# Fitting a nanobody to the phosphatase NudJ

The nanobody covers a patch of gammaproteobacterial NudJ made of a helix bearing leucines and charged side chains, an exposed strand, and a loop with acidic and basic residues. All structures and binding outcomes here are computational estimates, not measurements.

Target sequence: MTFCPHNTVAVVVEQPAELKTPGDITQRFLIVEEISDGRQVFNQPAGHLEKGETLLQAALRETLEETAWQISLTGCLGQYQYTSPDNGECYLRTCFVGRALSHDPALKLDADIVQTHWLSQQELQQRQAELRSPLVMQVINDYLQGRVYPLNSVQHID

Starting nanobody: QVQLVESGGGLVQAGGSLRLSCAASGSTSNPIGQGWYRQAPGKQRELVATIFRSGKTNYADSVKGRFTISRDNAKNTVYLQMNSLKPEDTAVYYCRHLVLGSYGTEDYWGQGTQVTVSS

Co-folded model of the target and the binder:
């Protein structure tokens, strides 16, 4: 079998102001609580690139399917490579920044999704042992440091 | 862009069946989700059924077991088979396509087709 890394996407979506209580300035992020190998873990909306879609489209699709949020993409955090110590699988993850547009709570989430959360950096740190991978926190830290590139850093060539 | 044309509505007795169709035409589309919503007079529009690109489906509790969403990708057509119809199902039914754009999801809606279920 030829080496074939997992080509994946993820999205950082910051909680929109209309979902906050007045005066709450805490930055919180859209986080998916899911079941993986019988355990509940926390991750950004994320998943594999599928045939026939661009990386940007995969990010939109995964966010919709896992959280029922429609978003628009506003930036790119870059590509993160991670080899899981549990199974030796290599993940190439292109991470984007998205703005929450609308939520359709009637949409049924994937069976493995327990629920979604809006969590701060500190709340994620407190759950570090439950994060799907080290990428979850790394991506949030990079976002908070302002390491956001223009969307055209990822190009689809027809 | 994408144009959606619903058909198959009409008047039917309680307990009967109808099959709604939604044909998509126009420029190329890349639907992520396709579905049906309905709106009864004086009520808010509500989800009836959705089918995602993956084939996964979502149904409102009020229609589970009675309605089935399906699609024929070769015909660019989405169907709603409605069985065991009740007067409460009376509404205008709207087809919806969620299409992936370059930077965000785009919504397309049909004009609606009336379904009337007599008691």
């Amino acid at each position: 079998m030829t080496f074939c890394p997992h080509n994946t996407v993820a999205v950082v979506v910051e909680q929109p102001a209309e979902l906050k209580t007045p005066g709450d300035i805490t930055q919180r992020f859209l986080i998916v609580e899911e079941i993986s190998d019988g355990r509940q873990v926390f991750n950004q909306p994320a998943g594999h690139l599928e045939k026939g879609e661009t990386l940007l489209q995969a990010a939109l699709r995964e966010t919709l399917e896992e959280t029922a949020w429609q978003i628009s993409l506003t930036g790119c955090l870059g590509q993160y490579q991670y080899t899981s110590p549990d199974n030796g699988e290599c993940y190439l993850r292109t991470c984007f920044v998205g703005r929450a547009l609308s939520h359709d709570p009637a949409l049924k989430l994937d069976a493995d999704i327990v629920q979604t959360h809006w969590l701060s950096q500190q709340e994620l740190q407190q759950r570090q042992a439950e994060l799907r991978s080290p990428l979850v926190m790394q991506v949030i830290n990079d976002y908070l440091q302002g390491r956001v590139y223009p969307l055209n850093s990822v190009q689809h060539i027809d | 862009q994408v144009q959606l044309v619903e058909s198959g509505g009409g008047l039917v007795q309680a307990g009967g069946s109808l099959r709604l169709s939604c044909a998509a035409s126009g420029s190329t589309s890349n639907p992520i989700g396709q579905g049906w919503y309905r709106q009864a007079p004086g009520k808010q529009r509500e989800l009836v059924a959705t089918i995602f690109r993956s084939g996964k489906t979502n149904y409102a509790d009020s229609v589970k077991g009675r309605f089935t969403i399906s699609r024929d990708n070769a015909k660019n057509t989405v169907y709603l088979q409605m069985n065991s119809l009740k007067p409460e199902d009376t509404a205008v039914y709207y087809c919806r396509h969620l299409v992936l754009g370059s930077y965000g999801t785009e919504d397309y809606w049909g004009q609606g087709t009336q379904v009337t279920v007599s008691s």

Numbering runs sequentially along each chain, and residues belong to the binder unless marked as the target's. Each step is compared with the incumbent, the best design so far.

## Step 1

Q: What do G101->Y and G104->A in CDR3 do?

A: The variant scores level with the incumbent and is not kept. Both glycines only graze the target. A104 now rests against target S72, while the large Y101 finds no steady partner.

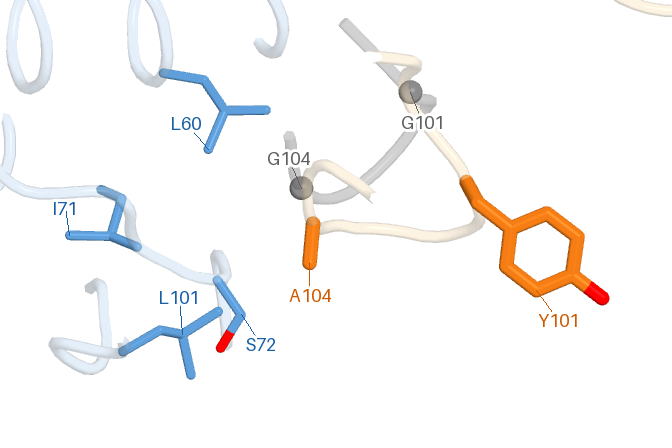
G104->A and G101->Y with target L60, I71, S72 and L101 (old side chains gray, new ones orange, target residues blue). Throughout, dashed lines are the polar contacts of just the one model drawn; a bond that most other predictions lack is treated as absent in the text.

## Step 2

Q: How about N30->Q in CDR1 with D107->S in CDR3?

A: Predicted stability hardly changes, so the incumbent stays. Q30 loses a faint contact with target G52, and S107 hydrogen-bonds to target Q70, which the aspartate only brushes.

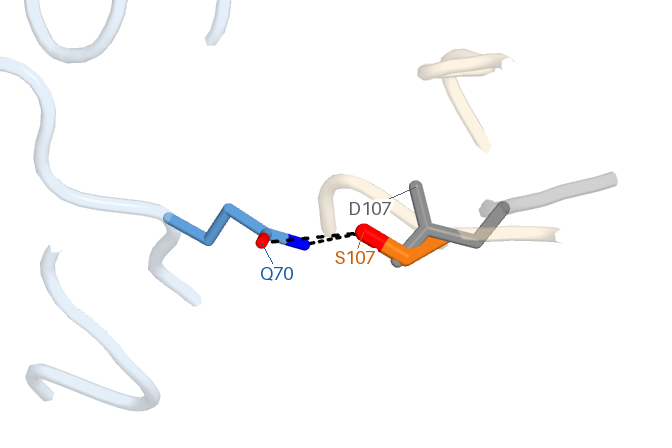
D107->S with target Q70.

## Step 3

Q: What follows from N58->E in CDR2 with D107->L?

A: The pair scores below the incumbent. The original N58 hydrogen-bonds to the backbone of target A106 and lies against target K108. The variant cannot be placed reliably, so its contacts are unknown.

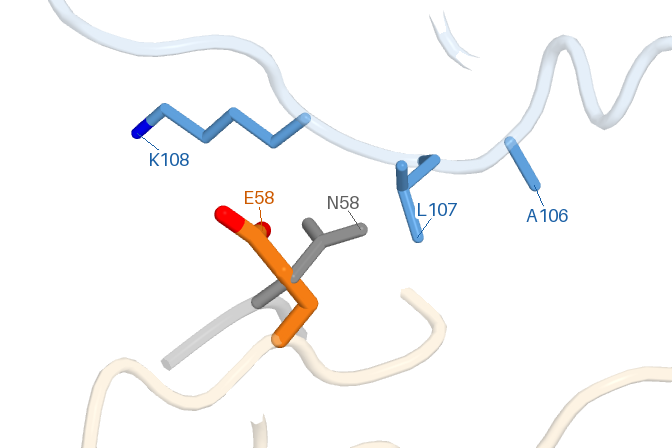
N58->E with target A106, L107 and K108.

## Step 4

Q: What does F52->L in CDR2 do alone?

A: It is predicted to destabilize the complex. F52 leans on target L107, and the smaller leucine may cover it less well, though the new pose is too uncertain to tell.

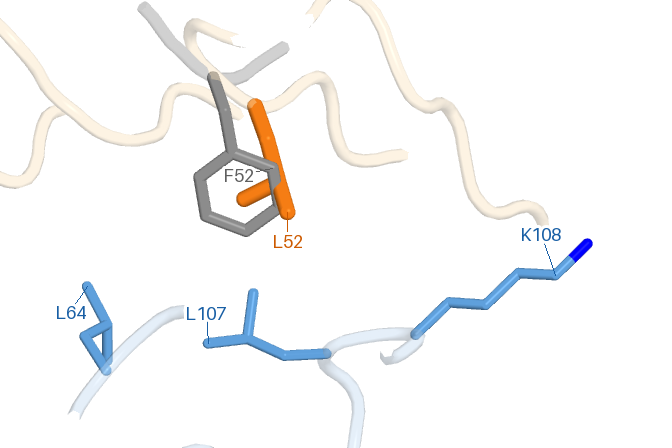
F52->L with target L64, L107 and K108.

## Step 5

Q: How do L100->G and Y103->W in CDR3 fare?

A: They score below the incumbent. L100 sits against target Q57 and L60, while Y103 touches target L56 and L151 and pairs its backbone with target L73. Glycine would forfeit side-chain packing, but no dependable pose confirms that explanation.

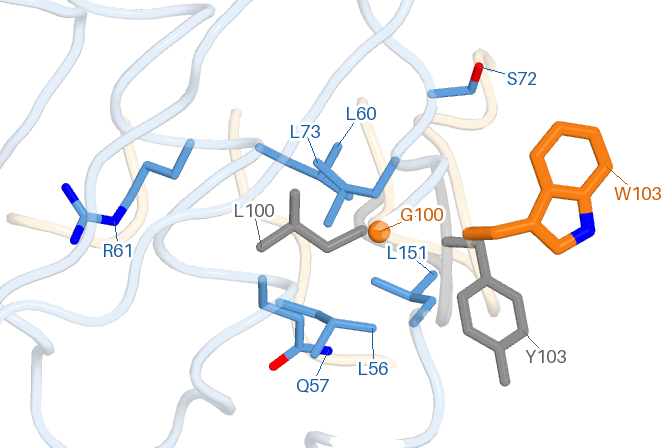
Y103->W and L100->G with target L56, Q57, L60, L73 and L151.

## Step 6

Q: What about L98->I and G104->V, also in CDR3?

A: The variant scores far above the incumbent and replaces it. Position 98 still just grazes target L64 and Q70, whereas V104 packs against target S72, which glycine hardly reaches. Both new side chains are beta-branched and may steady an extended loop, but neither is tested alone.

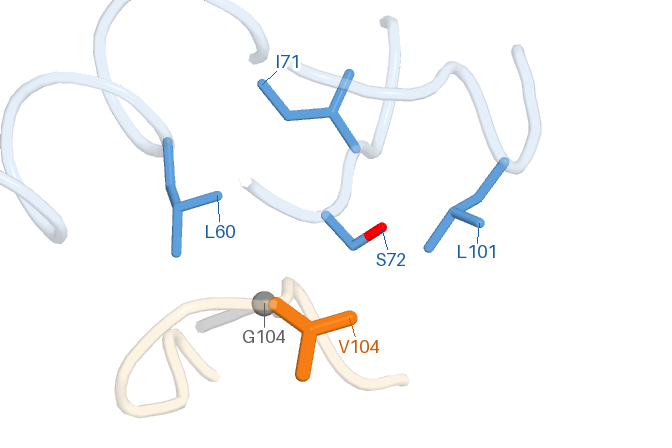
G104->V with target L60, I71, S72 and L101.

## Step 7

Q: What happens with F52->R in CDR2?

A: It is predicted to stabilize the complex and is carried forward. In place of ring packing on target L107, arginine touches target E65, hydrogen-bonds to the backbone of target K108 and forms a salt bridge with target D110. A long, positive side chain appears to suit this acidic corner.

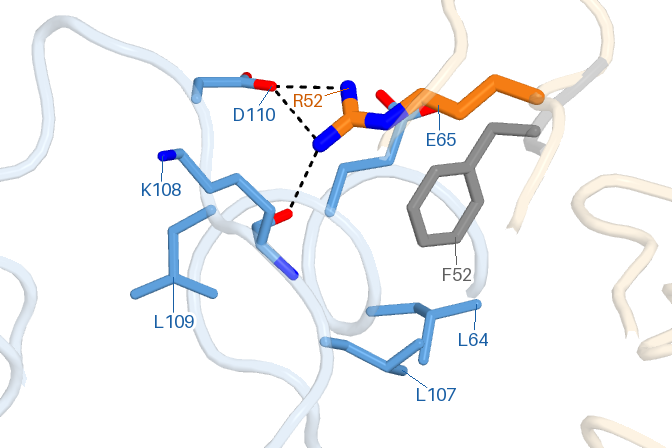
F52->R with target E65, L107, K108 and D110.

## Step 8

Q: How does CDR3 respond to L100->I and D107->L?

A: This variant scores far below the incumbent. There, L100 contacts target Q57, L60 and R61, and D107 meets target Q70. Altered branching or lost polarity could matter, but the variant has no trustworthy pose.

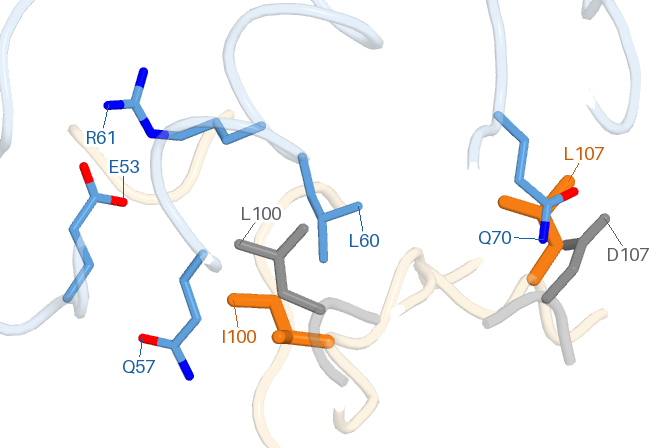
L100->I and D107->L with target Q57, L60, R61 and Q70.

## Step 9

Q: What comes of N58->T in CDR2 with I98->S in CDR3?

A: Together they are predicted to destabilize the complex greatly. T58 keeps the contact with target K108, but S98 loses the hold that I98 has on target L64 in the incumbent. The backbone bond between T105 and target I71 also goes, suggesting a loosened CDR3.

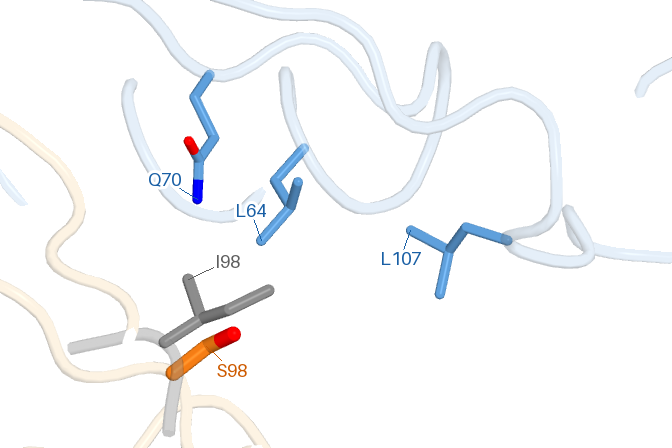
I98->S with target L64, Q70 and L107.

## Step 10

Q: And G101->L with T105->Y in CDR3?

A: The result scores below the incumbent. L101 finds no lasting partner. Y105 keeps threonine's contact with target Q70 and reaches target L60 and L64, but gives up backbone pairing with target I71. The added packing may not repay that loss.

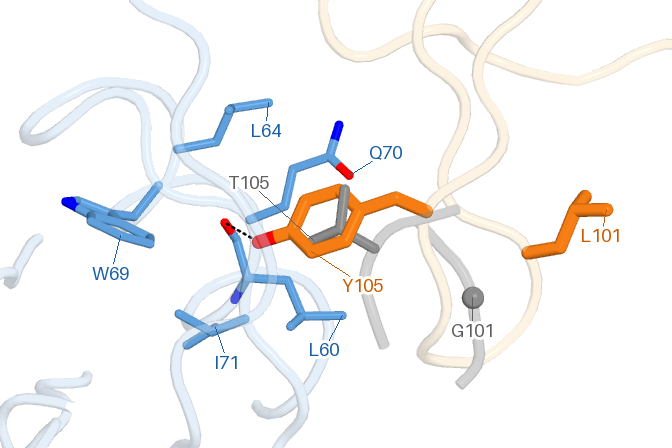
T105->Y and G101->L with target L60, L64, Q70 and I71.

## Step 11

Q: What if R96->I and D107->R move an arginine along CDR3?

A: A large destabilization is predicted. R96 hydrogen-bonds to target Q70 and forms a salt bridge with target D104, and I96 does neither. R107 takes over the bridge, but T105 loses its backbone bond to target I71, so where the charge sits probably matters.

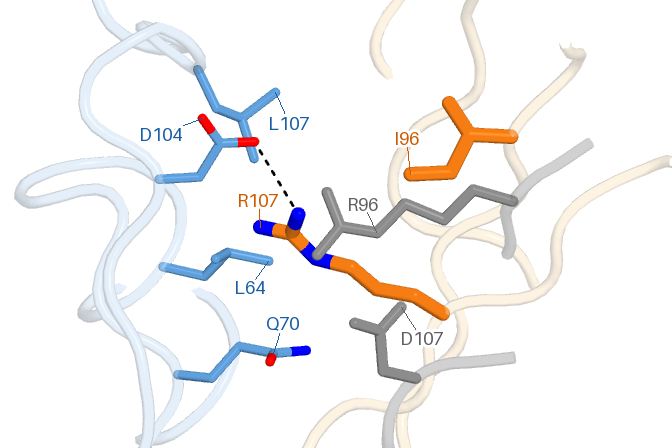
D107->R and R96->I with target L64, Q70, D104 and L107.

## Step 12

Q: Where do Y103->L and D107->E in CDR3 leave the design?

A: It scores below the incumbent. L103 preserves the contacts with target L73 and L151, and E107 gains a hydrogen bond to target Q70 as R96 loses one. These contacts do not clearly explain the drop.

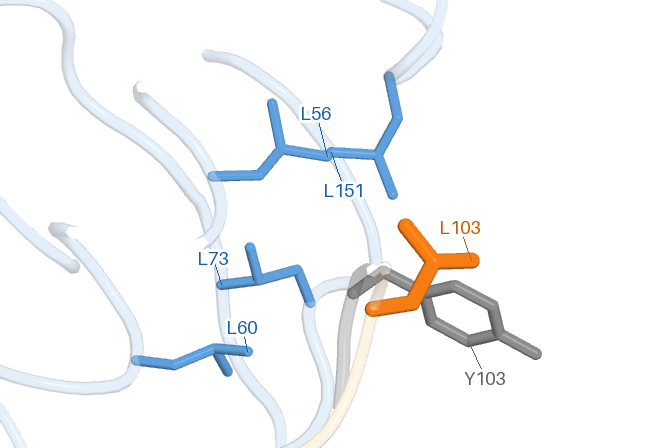
Y103->L with target L56, L60, L73 and L151.

## Step 13

Q: What is the effect of I32->Q in CDR1 with D107->P in CDR3?

A: The pair scores far below the incumbent. I32 rests on target R61 and D107 on target Q70. No reliable pose emerges for the variant, so glutamine's polarity and proline's rigidity are only possible causes.

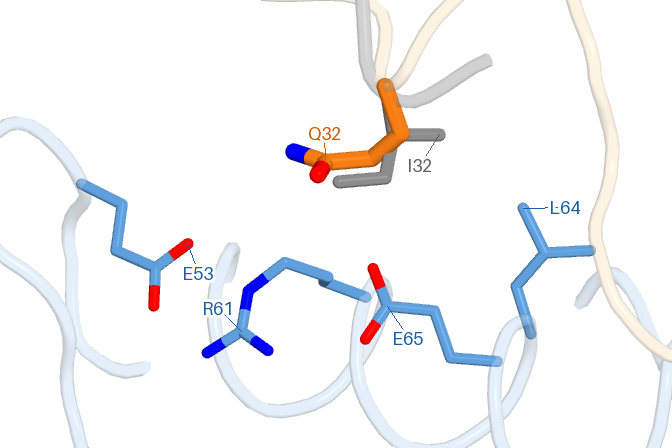
I32->Q, laid onto the earlier design's pose, with target E53, R61, L64 and E65.

## Step 14

Q: How does N58->I in CDR2 do by itself?

A: This replacement is predicted to destabilize the complex. Isoleucine still touches target K108, but R52 loses its bond to that residue's backbone, and new salt bridges elsewhere do not compensate. A polar side chain may fit better beside the lysine.

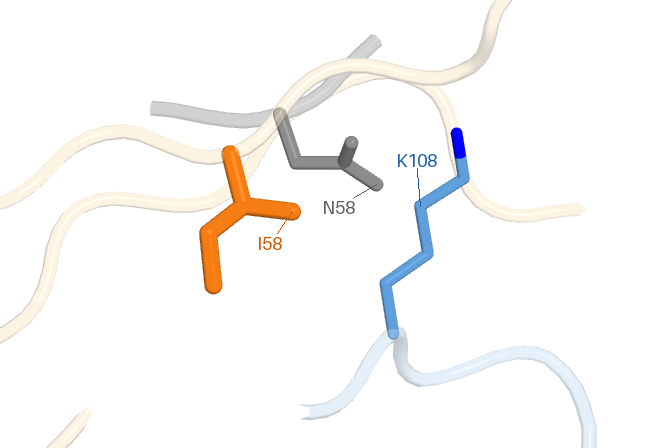
N58->I with target K108.

## Step 15

Q: What do I32->V in CDR1 and R52->E in CDR2 bring?

A: They score below the incumbent. V32 retains target R61 and adds target L64, but E52 keeps none of arginine's contacts. Repulsion from target E65 and D110 is a plausible reason.

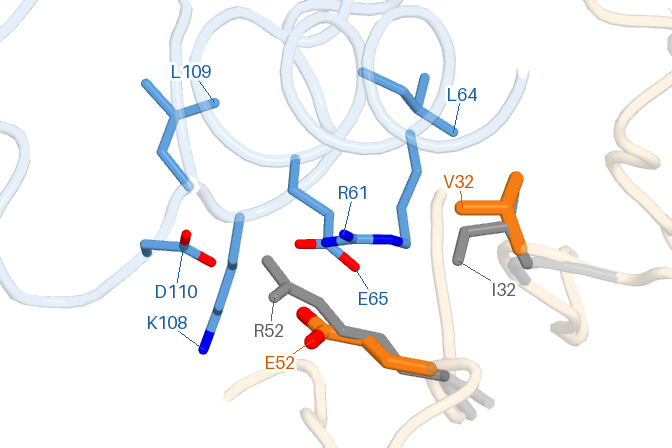
R52->E and I32->V with target R61, L64, E65, K108 and D110.

## Step 16

Q: How about I32->F in CDR1 with N58->D in CDR2?

A: The variant scores above the incumbent and takes its place. F32 extends the packing from target R61 to target L64 and E65, while D58 stays against target K108. Broader helix coverage and complementary charge may both help, though their shares cannot be separated.

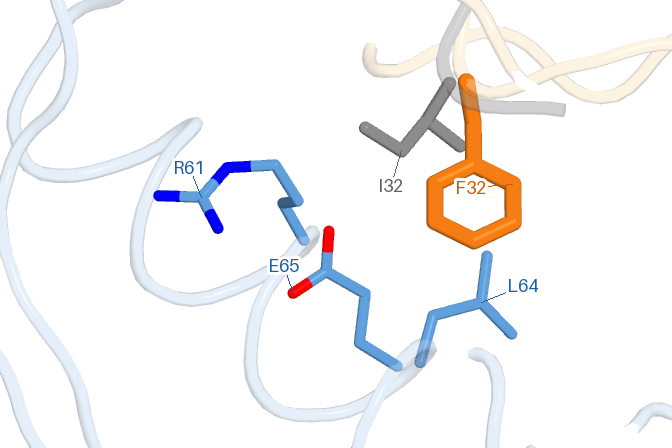
I32->F with target R61, L64 and E65.

## Step 17

Q: What does N30->H in CDR1 change?

A: It scores about even with the incumbent and is not kept. Histidine preserves the hydrogen bond to target Q57 and also reaches target E53 and the backbone of target G52, without a clear predicted benefit.

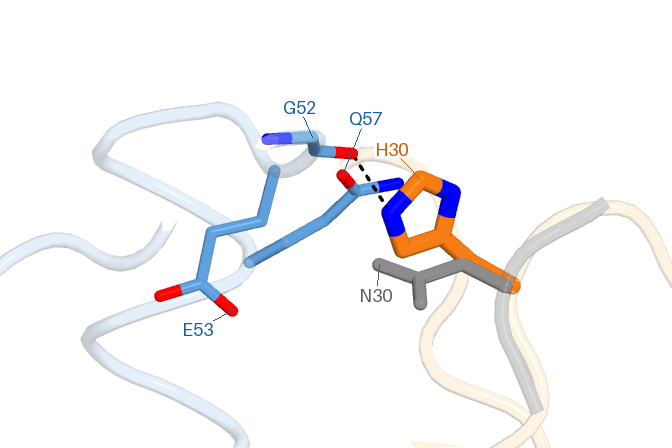
N30->H with target G52, E53 and Q57.

## The resulting design

The best design comes from step 16 and scores far above the start, with a confidently modelled interface. It carries I32->F, F52->R, N58->D, L98->I and G104->V.

Final sequence: QVQLVESGGGLVQAGGSLRLSCAASGSTSNPFGQGWYRQAPGKQRELVATIRRSGKTDYADSVKGRFTISRDNAKNTVYLQMNSLKPEDTAVYYCRHIVLGSYVTEDYWGQGTQVTVSS

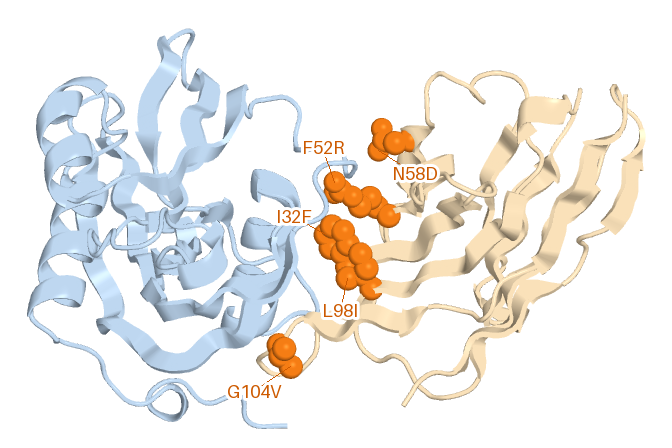
The final complex, with the target pale blue, the binder pale orange and side chains that differ from the start as orange spheres.

## What this target wants

Along the target's helix, the predictions favor hydrophobic side chains: F32, I98 and L100. At its strand, they favor a CDR3 that pairs the backbones of Y103 and T105 with target L73 and I71, with the compact V104 against target S72. Its charged regions call for polar partners: R52 near target E65 and D110, R96 and framework Y37 at target D104, and asparagine or aspartate at position 58 beside target K108.

The predictions disfavor leucine at position 52 and isoleucine at 58. Paired replacements also argue, less directly, against an acid at 52, shrinking 98 or 100, moving the arginine from 96, or putting bulk at 105. Extra contacts alone do not ensure better predicted binding, especially when backbone pairing is lost.